Substitutions in a nanobody against a bacterial biotin/lipoyl-binding carrier protein

The starting design was a 119-residue nanobody that sat against the strands and adjoining loops of a bacterial biotin/lipoyl-binding carrier protein. All structures and effects on binding described here were predicted by a model, not measured at the bench.

Target sequence: MARVQVKAELTGNLWKIVVEEGQPVGADETLMILESMKMEIPVNAPQAGRVTKIHVREGQTVQEGQLLAEVD

Starting binder sequence: EVQLVESGGGLVQAGGSLRLSCAASGFTDDLILYGWYRQAPGKQRVVVASIFSLGSTNYPDSVKGRFTISRDNAKNTVYLQMNSLKPEDTAVYYCAKLGELEGRVTRHWGQGTQVTVSS

In silico complex, binder last:
């Protein structure tokens, strides 16, 4: 079983979600983009799989360590 | 009407370099990112470089330090500079564009260009 939680690596604003629940993704593929200090910080899939859950919305402030998505 | 056209692929010896180009035309969506992906026979297509709308770049560890993505906004062209090439870099390389139009994410792919690295 290869279920993986994807968490924010730093505090920032959730600028863009580029995948949908149910979508297949490859390893290192961008799932969403955080904005912090005028920088784009990608949140990438840690493994190939399917996006099973997205826990956040565009425009939301997220904290370091916050659960963003699940891939399995 | 929209097009991504890759060029610059070919045969190269291990340790060599290639520069891929991707000419973008006809797009009306807002840019989120351009990416270079590759697909080796029998494997899934994987990302090897991304350049985001504000210019940030991202690379997986397997190519970091060897590959560089860049944009020329005046020419609507994205490049992938590939250095220190290895046989395991052999694949069809695809340019991709992710954009947004009317609140929906759009995704477009080029036709691909073959890169073959021999030793």
């Amino acid at each position: 079983m290869a279920r993986v939680q994807v968490k924010a690596e730093l505090t920032g604003n959730l600028w863009k979600i580029v995948v949908e629940e149910g979508q297949p993704v490859g390893a290192d593929e961008t799932l969403m983009i955080l904005e912090s200090m005028k920088m784009e910080i990608p949140v990438n899939a840690p493994q190939a799989g399917r996006v099973t859950k997205i826990h956040v919305r565009e425009g939301q402030t997220v904290q370091e360590g916050q659960l963003l998505a699940e891939v399995d | 009407e929209v097009q991504l056209v890759e060029s610059g692929g070919g045969l190269v010896q291990a340790g060599g370099s290639l520069r891929l180009s991707c000419a973008a035309s006809g797009f009306t969506d807002d840019l989120i990112l351009y990416g270079w992906y590759r697909q080796a026979p029998g494997k899934q297509r994987v990302v090897v470089a991304s350049i985001f709308s504000l210019g940030s770049t991202n690379y997986p560890d397997s190519v970091k330090g060897r590959f560089t993505i860049s944009r020329d906004n005046a020419k609507n062209t994205v490049y992938l500079q590939m250095n220190s090439l290895k046989p395991e870099d052999t694949a069809v390389y695809y340019c991709a564009k992710l954009g947004e139009l009317e609140g929906r994410v759009t995704r477009h792919w080029g036709q691909g260009t073959q890169v073959t690295v021999s030793s």

Residues are numbered sequentially along each chain, not by an antibody scheme. The binder's CDR2 loop lay over target Ile33, Glu40, Pro42 and Asn44. CDR1 and CDR3 met target Lys16 and Val18, while framework residues Val47 and Pro60 rested on target Asp28. Each design was compared with the best so far, called the incumbent.

The first design, I32E, replaced a CDR1 isoleucine that lay against target Lys16 and Val18. The model rated it far less likely to bind and could not place it reliably. A carboxylate probably suited this largely hydrocarbon contact poorly, despite the nearby lysine.

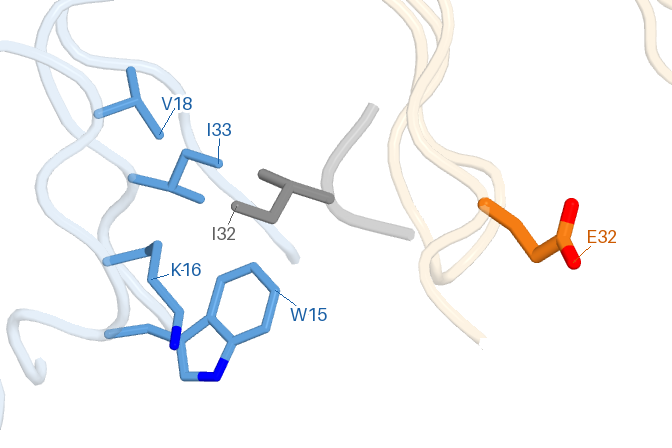
I32E laid onto the earlier pose, with the old side chain gray, the new one orange, and target Trp15, Lys16, Val18 and Ile33 blue. Each close-up shows one of several predicted models, with close polar atoms joined by dashes; the description keeps to bonds found in a majority of the models.

V105P changed a CDR3 valine that grazed target Ile17 and Val18. Binding was predicted to be less likely. The proline made no lasting contact, and its constrained backbone may have reshaped the loop.

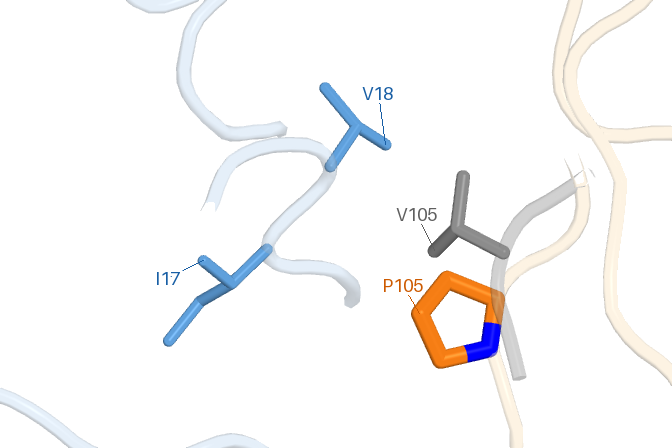
V105P beside target Ile17 and Val18.

In CDR2, F52K replaced a phenylalanine seated on target Ile33, Glu40 and Pro42. This design was far less likely to bind, by the model, and had no dependable pose. A flexible, charged chain apparently could not stand in for the broad ring.

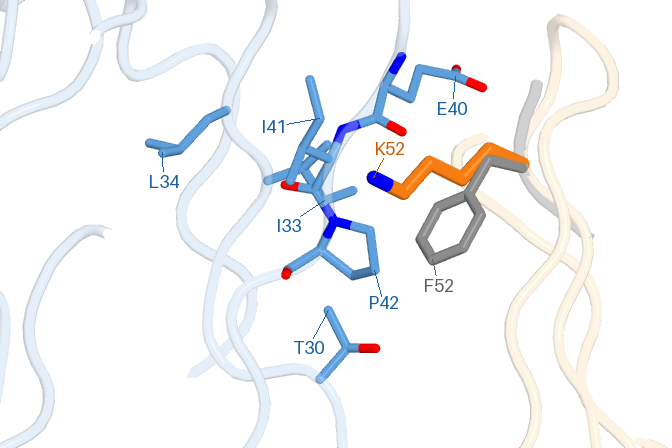
F52K laid onto the earlier pose near target Ile33, Glu40 and Pro42.

F52V+V105Y exchanged the same ring for valine and put tyrosine at the light contact with target Ile17 and Val18. The computed likelihood of binding fell sharply. No reliable pose emerged, and the loss could not be assigned to either substitution alone.

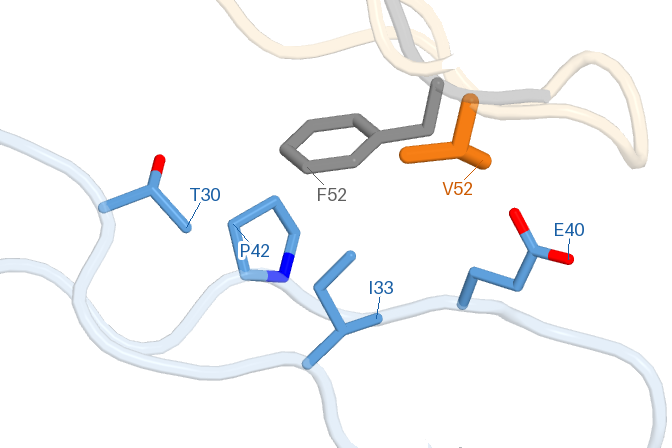
F52V with target Thr30, Ile33, Glu40 and Pro42.

R107Q altered a CDR3 arginine that brushed target Val18, Gln23 and Glu29. The model judged binding less likely. Glutamine held no persistent contact, suggesting that arginine's reach or charge mattered even at so light a touch.

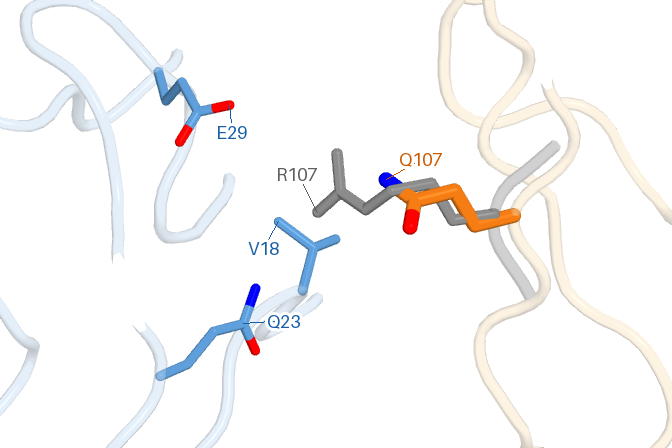
R107Q near target Val18, Gln23 and Glu29.

S53R replaced a CDR2 serine that hydrogen-bonded to target Glu40 through both backbone and side chain. The design was more likely to bind, by the model, and became the incumbent. Arg53 kept the backbone bond, lay against target Trp15 and formed a salt bridge with target Glu35. Its length probably helped by reaching surface that serine could not.

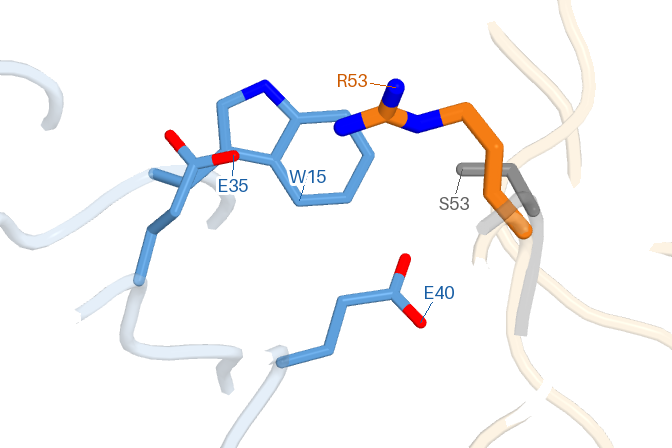
S53R with target Trp15, Glu35 and Glu40.

R53F then put phenylalanine in place of the arginine touching those three target residues. The predicted chance of binding was about the same, so Arg53 stayed. Phe53 lacked the salt bridge but retained the backbone bond and the contact with target Trp15. Binder Gly55 and Ser56 gained bonds to target Glu40, while packing on target Thr30 was lost. Covering the tryptophan may therefore have mattered more than charge, although these other shifts clouded the comparison.

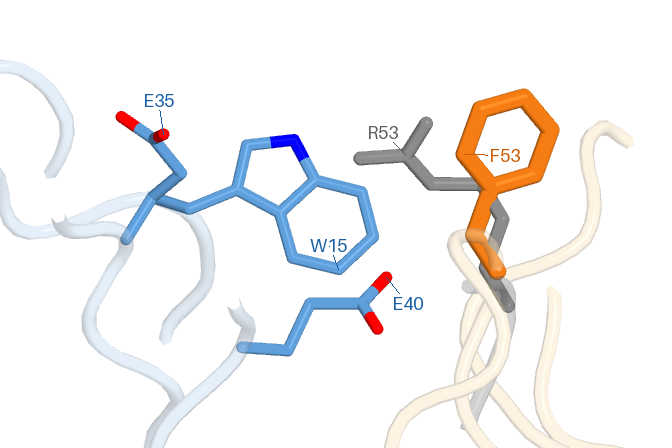
R53F with target Trp15, Glu35 and Glu40.

L54S+S56T changed two binder residues at target Glu40: Leu54 packed against it and made a backbone hydrogen bond, while Ser56 bonded to the glutamate's backbone. The model found the pair far less likely to bind. Ser54 added a hydrogen bond, but Thr56 scarcely reached the glutamate, binder Arg53 lost its bonds to target Glu35 and Glu40, and binder Leu33 left target Thr30. CDR2 seemed to have loosened, through either substitution or both.

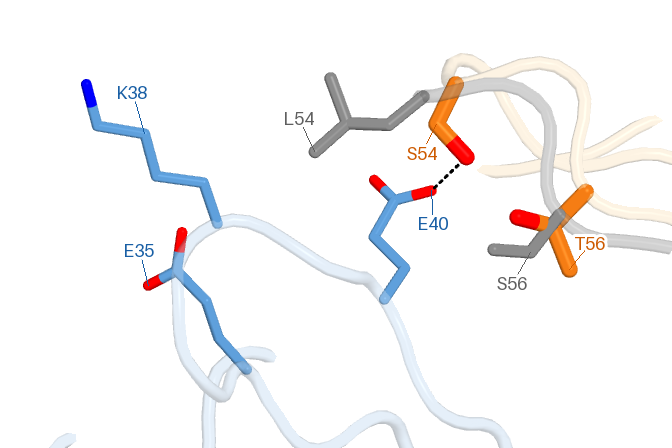
L54S+S56T near target Glu35, Lys38 and Glu40.

R107L removed an arginine that, in this incumbent, hydrogen-bonded to the backbone of target Val18. Predicted binding became far less likely, with no trustworthy placement. Leucine's side chain cannot donate that bond, and the earlier glutamine result suggested that polarity alone was not enough.

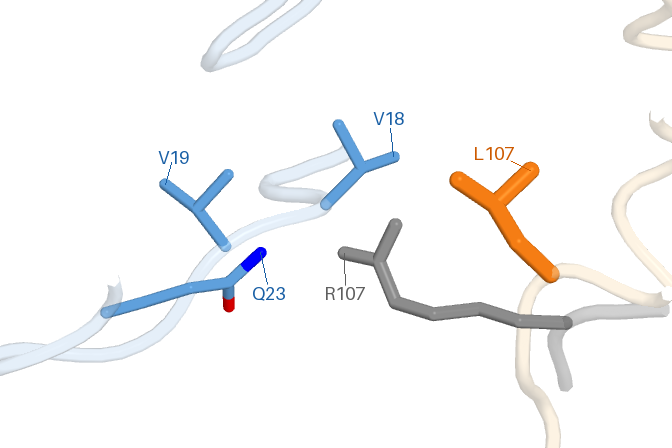
R107L laid onto the earlier pose near target Val18, Val19 and Gln23.

L54S alone replaced the leucine lying against target Glu40. By the model, this design was far less likely to bind. Ser54 still touched the glutamate and added a hydrogen bond, yet three neighbouring contacts disappeared: binder Ile32 with target Trp15, binder Phe52 with target Thr30, and binder Arg53 with target Glu35. Leucine's bulk probably helped seat the surrounding interface, and its removal could have accounted for the earlier double substitution's result.

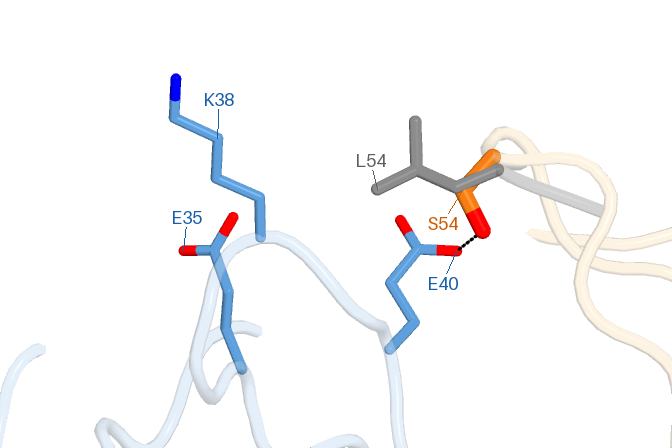
L54S near target Glu35, Lys38 and Glu40.

F52T replaced the ring that now covered target Thr30, Ile33, Glu40 and Pro42. The modelled likelihood of binding dropped. Thr52 hydrogen-bonded to target Glu40 and still touched Pro42, but seemed too small to cover Thr30 and Ile33 as well.

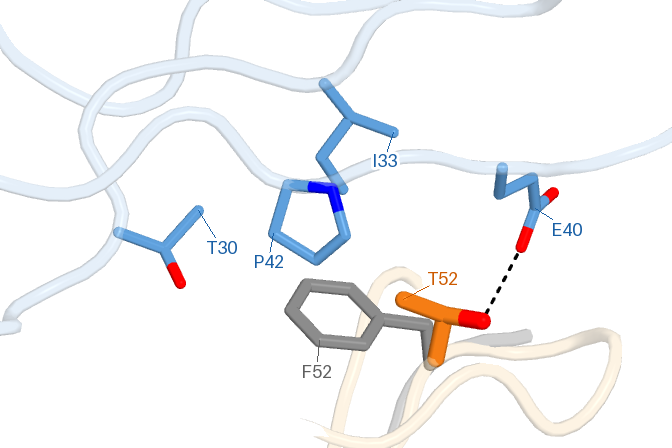
F52T with target Thr30, Ile33, Glu40 and Pro42.

F52E put glutamate over that same patch in place of the ring. Binding was far less likely, according to the model, which settled on no clear pose. Burying a negative charge beside target Glu40 was a plausible cause.

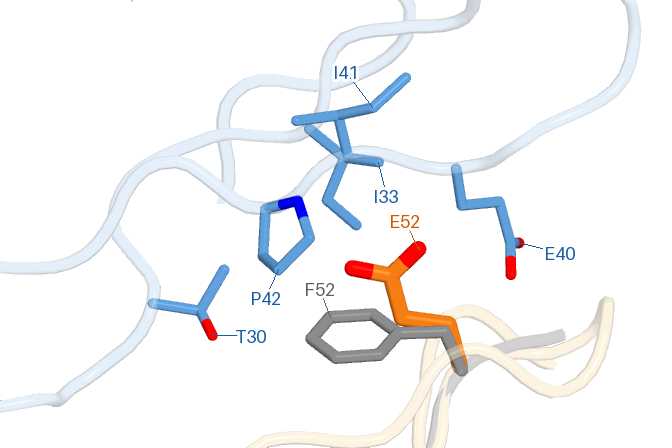
F52E laid onto the earlier pose near target Ile33, Glu40 and Pro42.

F52R offered the patch an arginine instead of the phenylalanine. The model ranked it less likely to bind. Arg52 lay on target Ile33, Glu40 and Pro42 but missed Thr30, while binder Arg107 gained a salt bridge with target Glu29. The flat guanidinium group may have imitated an aromatic ring only in part.

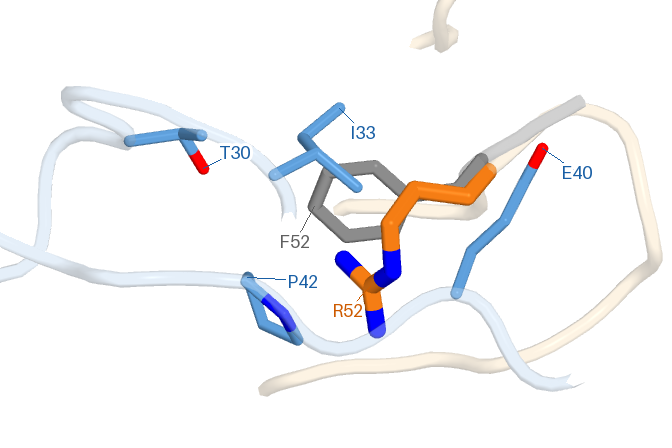
F52R with target Thr30, Ile33, Glu40 and Pro42.

F52Y+L98I added a hydroxyl to that ring and changed a CDR3 leucine resting on target Val18. Predicted to be more likely to bind, this design became the incumbent, carrying both substitutions forward with S53R. Tyr52 packed against target Thr30, Ile33 and Pro42 and hydrogen-bonded to Thr30 and Asn44, while Ile98 stayed on target Val18. Framework Tyr37 gained packing and a hydrogen bond with target Glu29, though binder Arg53 and Leu54 lost their backbone bonds to target Glu40. Adding polar contacts while keeping a ring was a plausible benefit, but neither substitution was tested alone.

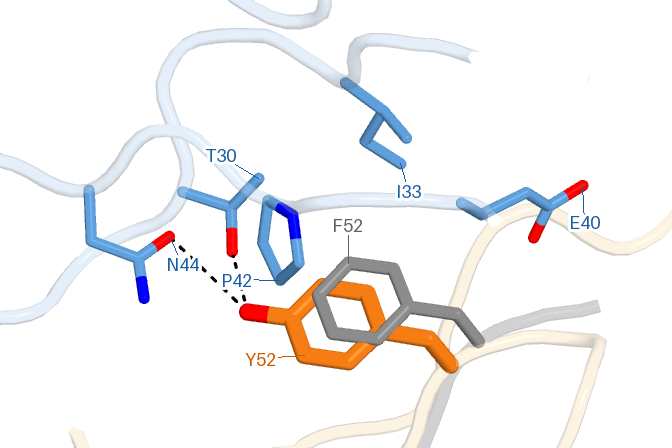
F52Y with target Thr30, Ile33, Pro42 and Asn44.

V105W enlarged a valine that by now packed against target Val18. The model's estimate of binding was essentially unchanged, and the valine was kept. Trp105 spread across target Val18, Val19 and Glu20, while binder Arg107 traded its bond to the target's Val18 backbone for a salt bridge with target Glu29. The gains and the loss may have cancelled.

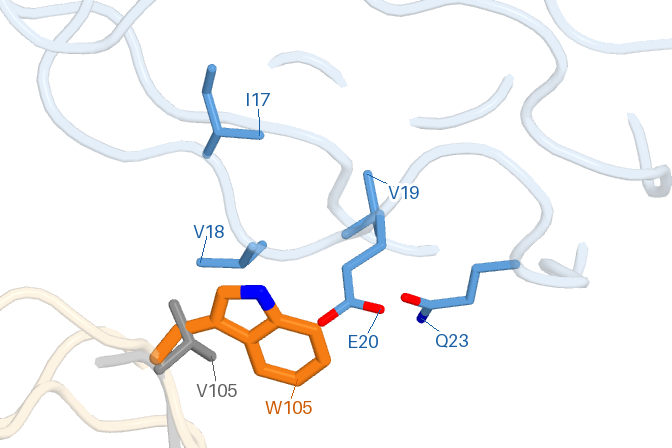
V105W beside target Val18, Val19 and Glu20.

V105Y+R107H replaced both the valine on target Val18 and the arginine bonded to that residue's backbone. Together they made binding less likely in the model. Tyr105 lay along target Lys16, Ile17 and Val18, hydrogen-bonding to the Ile17 backbone and to target Glu58. However, His107 only skimmed target Val18, and binder Glu100 no longer packed against target Lys16. A cost from losing arginine would fit the other designs at position 107, though this pair did not isolate it.

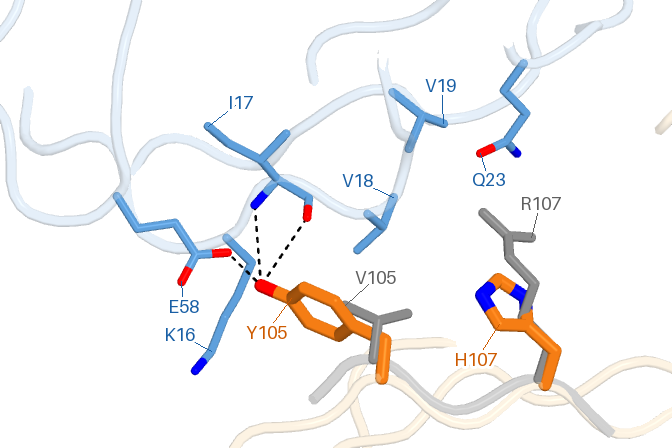
V105Y+R107H with target Lys16, Ile17, Val18 and Glu58.

E100Q neutralised a CDR3 glutamate that formed a salt bridge with target Lys16 but sat near the like charge of target Glu58. The design was about as likely to bind as the incumbent, by the model, and was not carried forward. Gln100 packed against the lysine and hydrogen-bonded to it, so relief of repulsion perhaps offset the lost salt bridge.

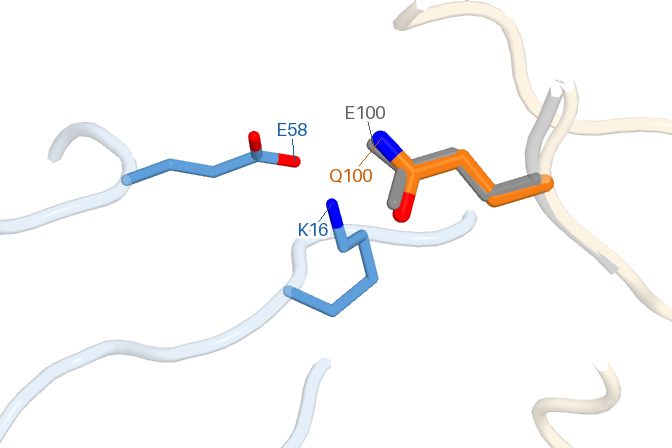
E100Q with target Lys16 and Glu58.

S56T added a methyl group to a serine that now made only glancing contact with target Glu40 and Pro42. The model rated this design more likely to bind, and it became the incumbent. Thr56 packed against both residues and bonded to the glutamate through backbone and side chain. Binder Arg53 and Leu54 regained their backbone bonds to target Glu40, although Arg53 gave up a salt bridge with it. With Leu54 in place, the branched threonine probably steadied CDR2 around the carboxylate.

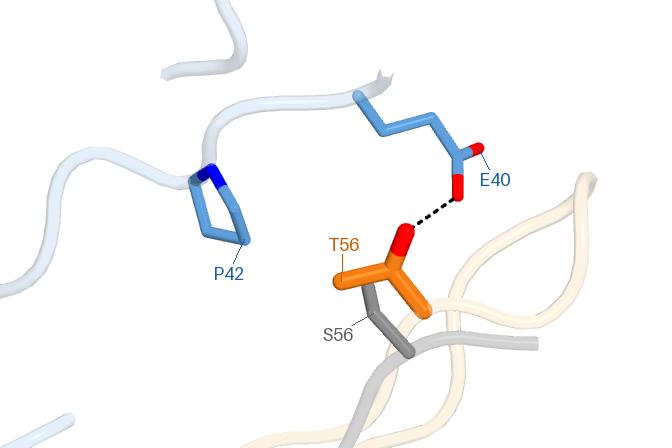
S56T with target Glu40 and Pro42.

The best design overall was F52Y+S53R+S56T+L98I. By the model, it was far more likely to bind than the starting design, and its interface was predicted with confidence.

Final binder sequence: EVQLVESGGGLVQAGGSLRLSCAASGFTDDLILYGWYRQAPGKQRVVVASIYRLGTTNYPDSVKGRFTISRDNAKNTVYLQMNSLKPEDTAVYYCAKIGELEGRVTRHWGQGTQVTVSS

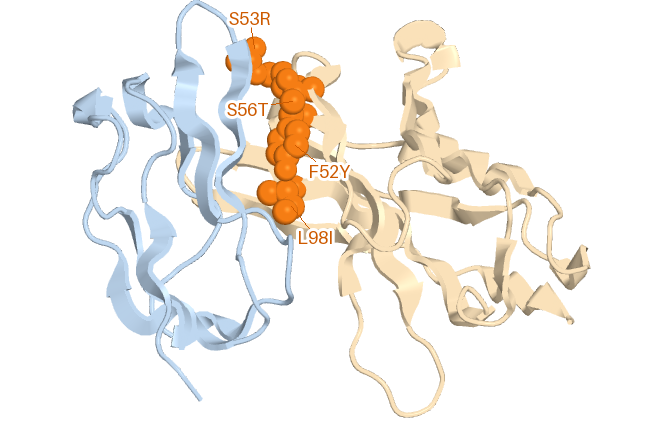
The final complex, with the target pale blue, the binder pale orange and side chains that differ from the start as orange spheres.

For this target, the predictions favored a CDR2 loop that gathered backbone hydrogen bonds around target Glu40, with leucine at binder position 54 and threonine at 56. They favored an aromatic ring at 52 over target Ile33 and Pro42, tyrosine in the best design, and a large side chain at 53, arginine or phenylalanine, against target Trp15. Around target Val18, the preferred binder had aliphatic residues at 32 and 98, valine or tryptophan at 105, and arginine at 107 to reach the target backbone. Position 100 accepted glutamate or glutamine beside target Lys16. The changes to avoid, by the model, were an acid at 32, charged or small residues at 52, serine at 54, proline at 105 and loss of Arg107. Extra contacts at one position were no guarantee of a predicted gain when neighbouring contacts were lost.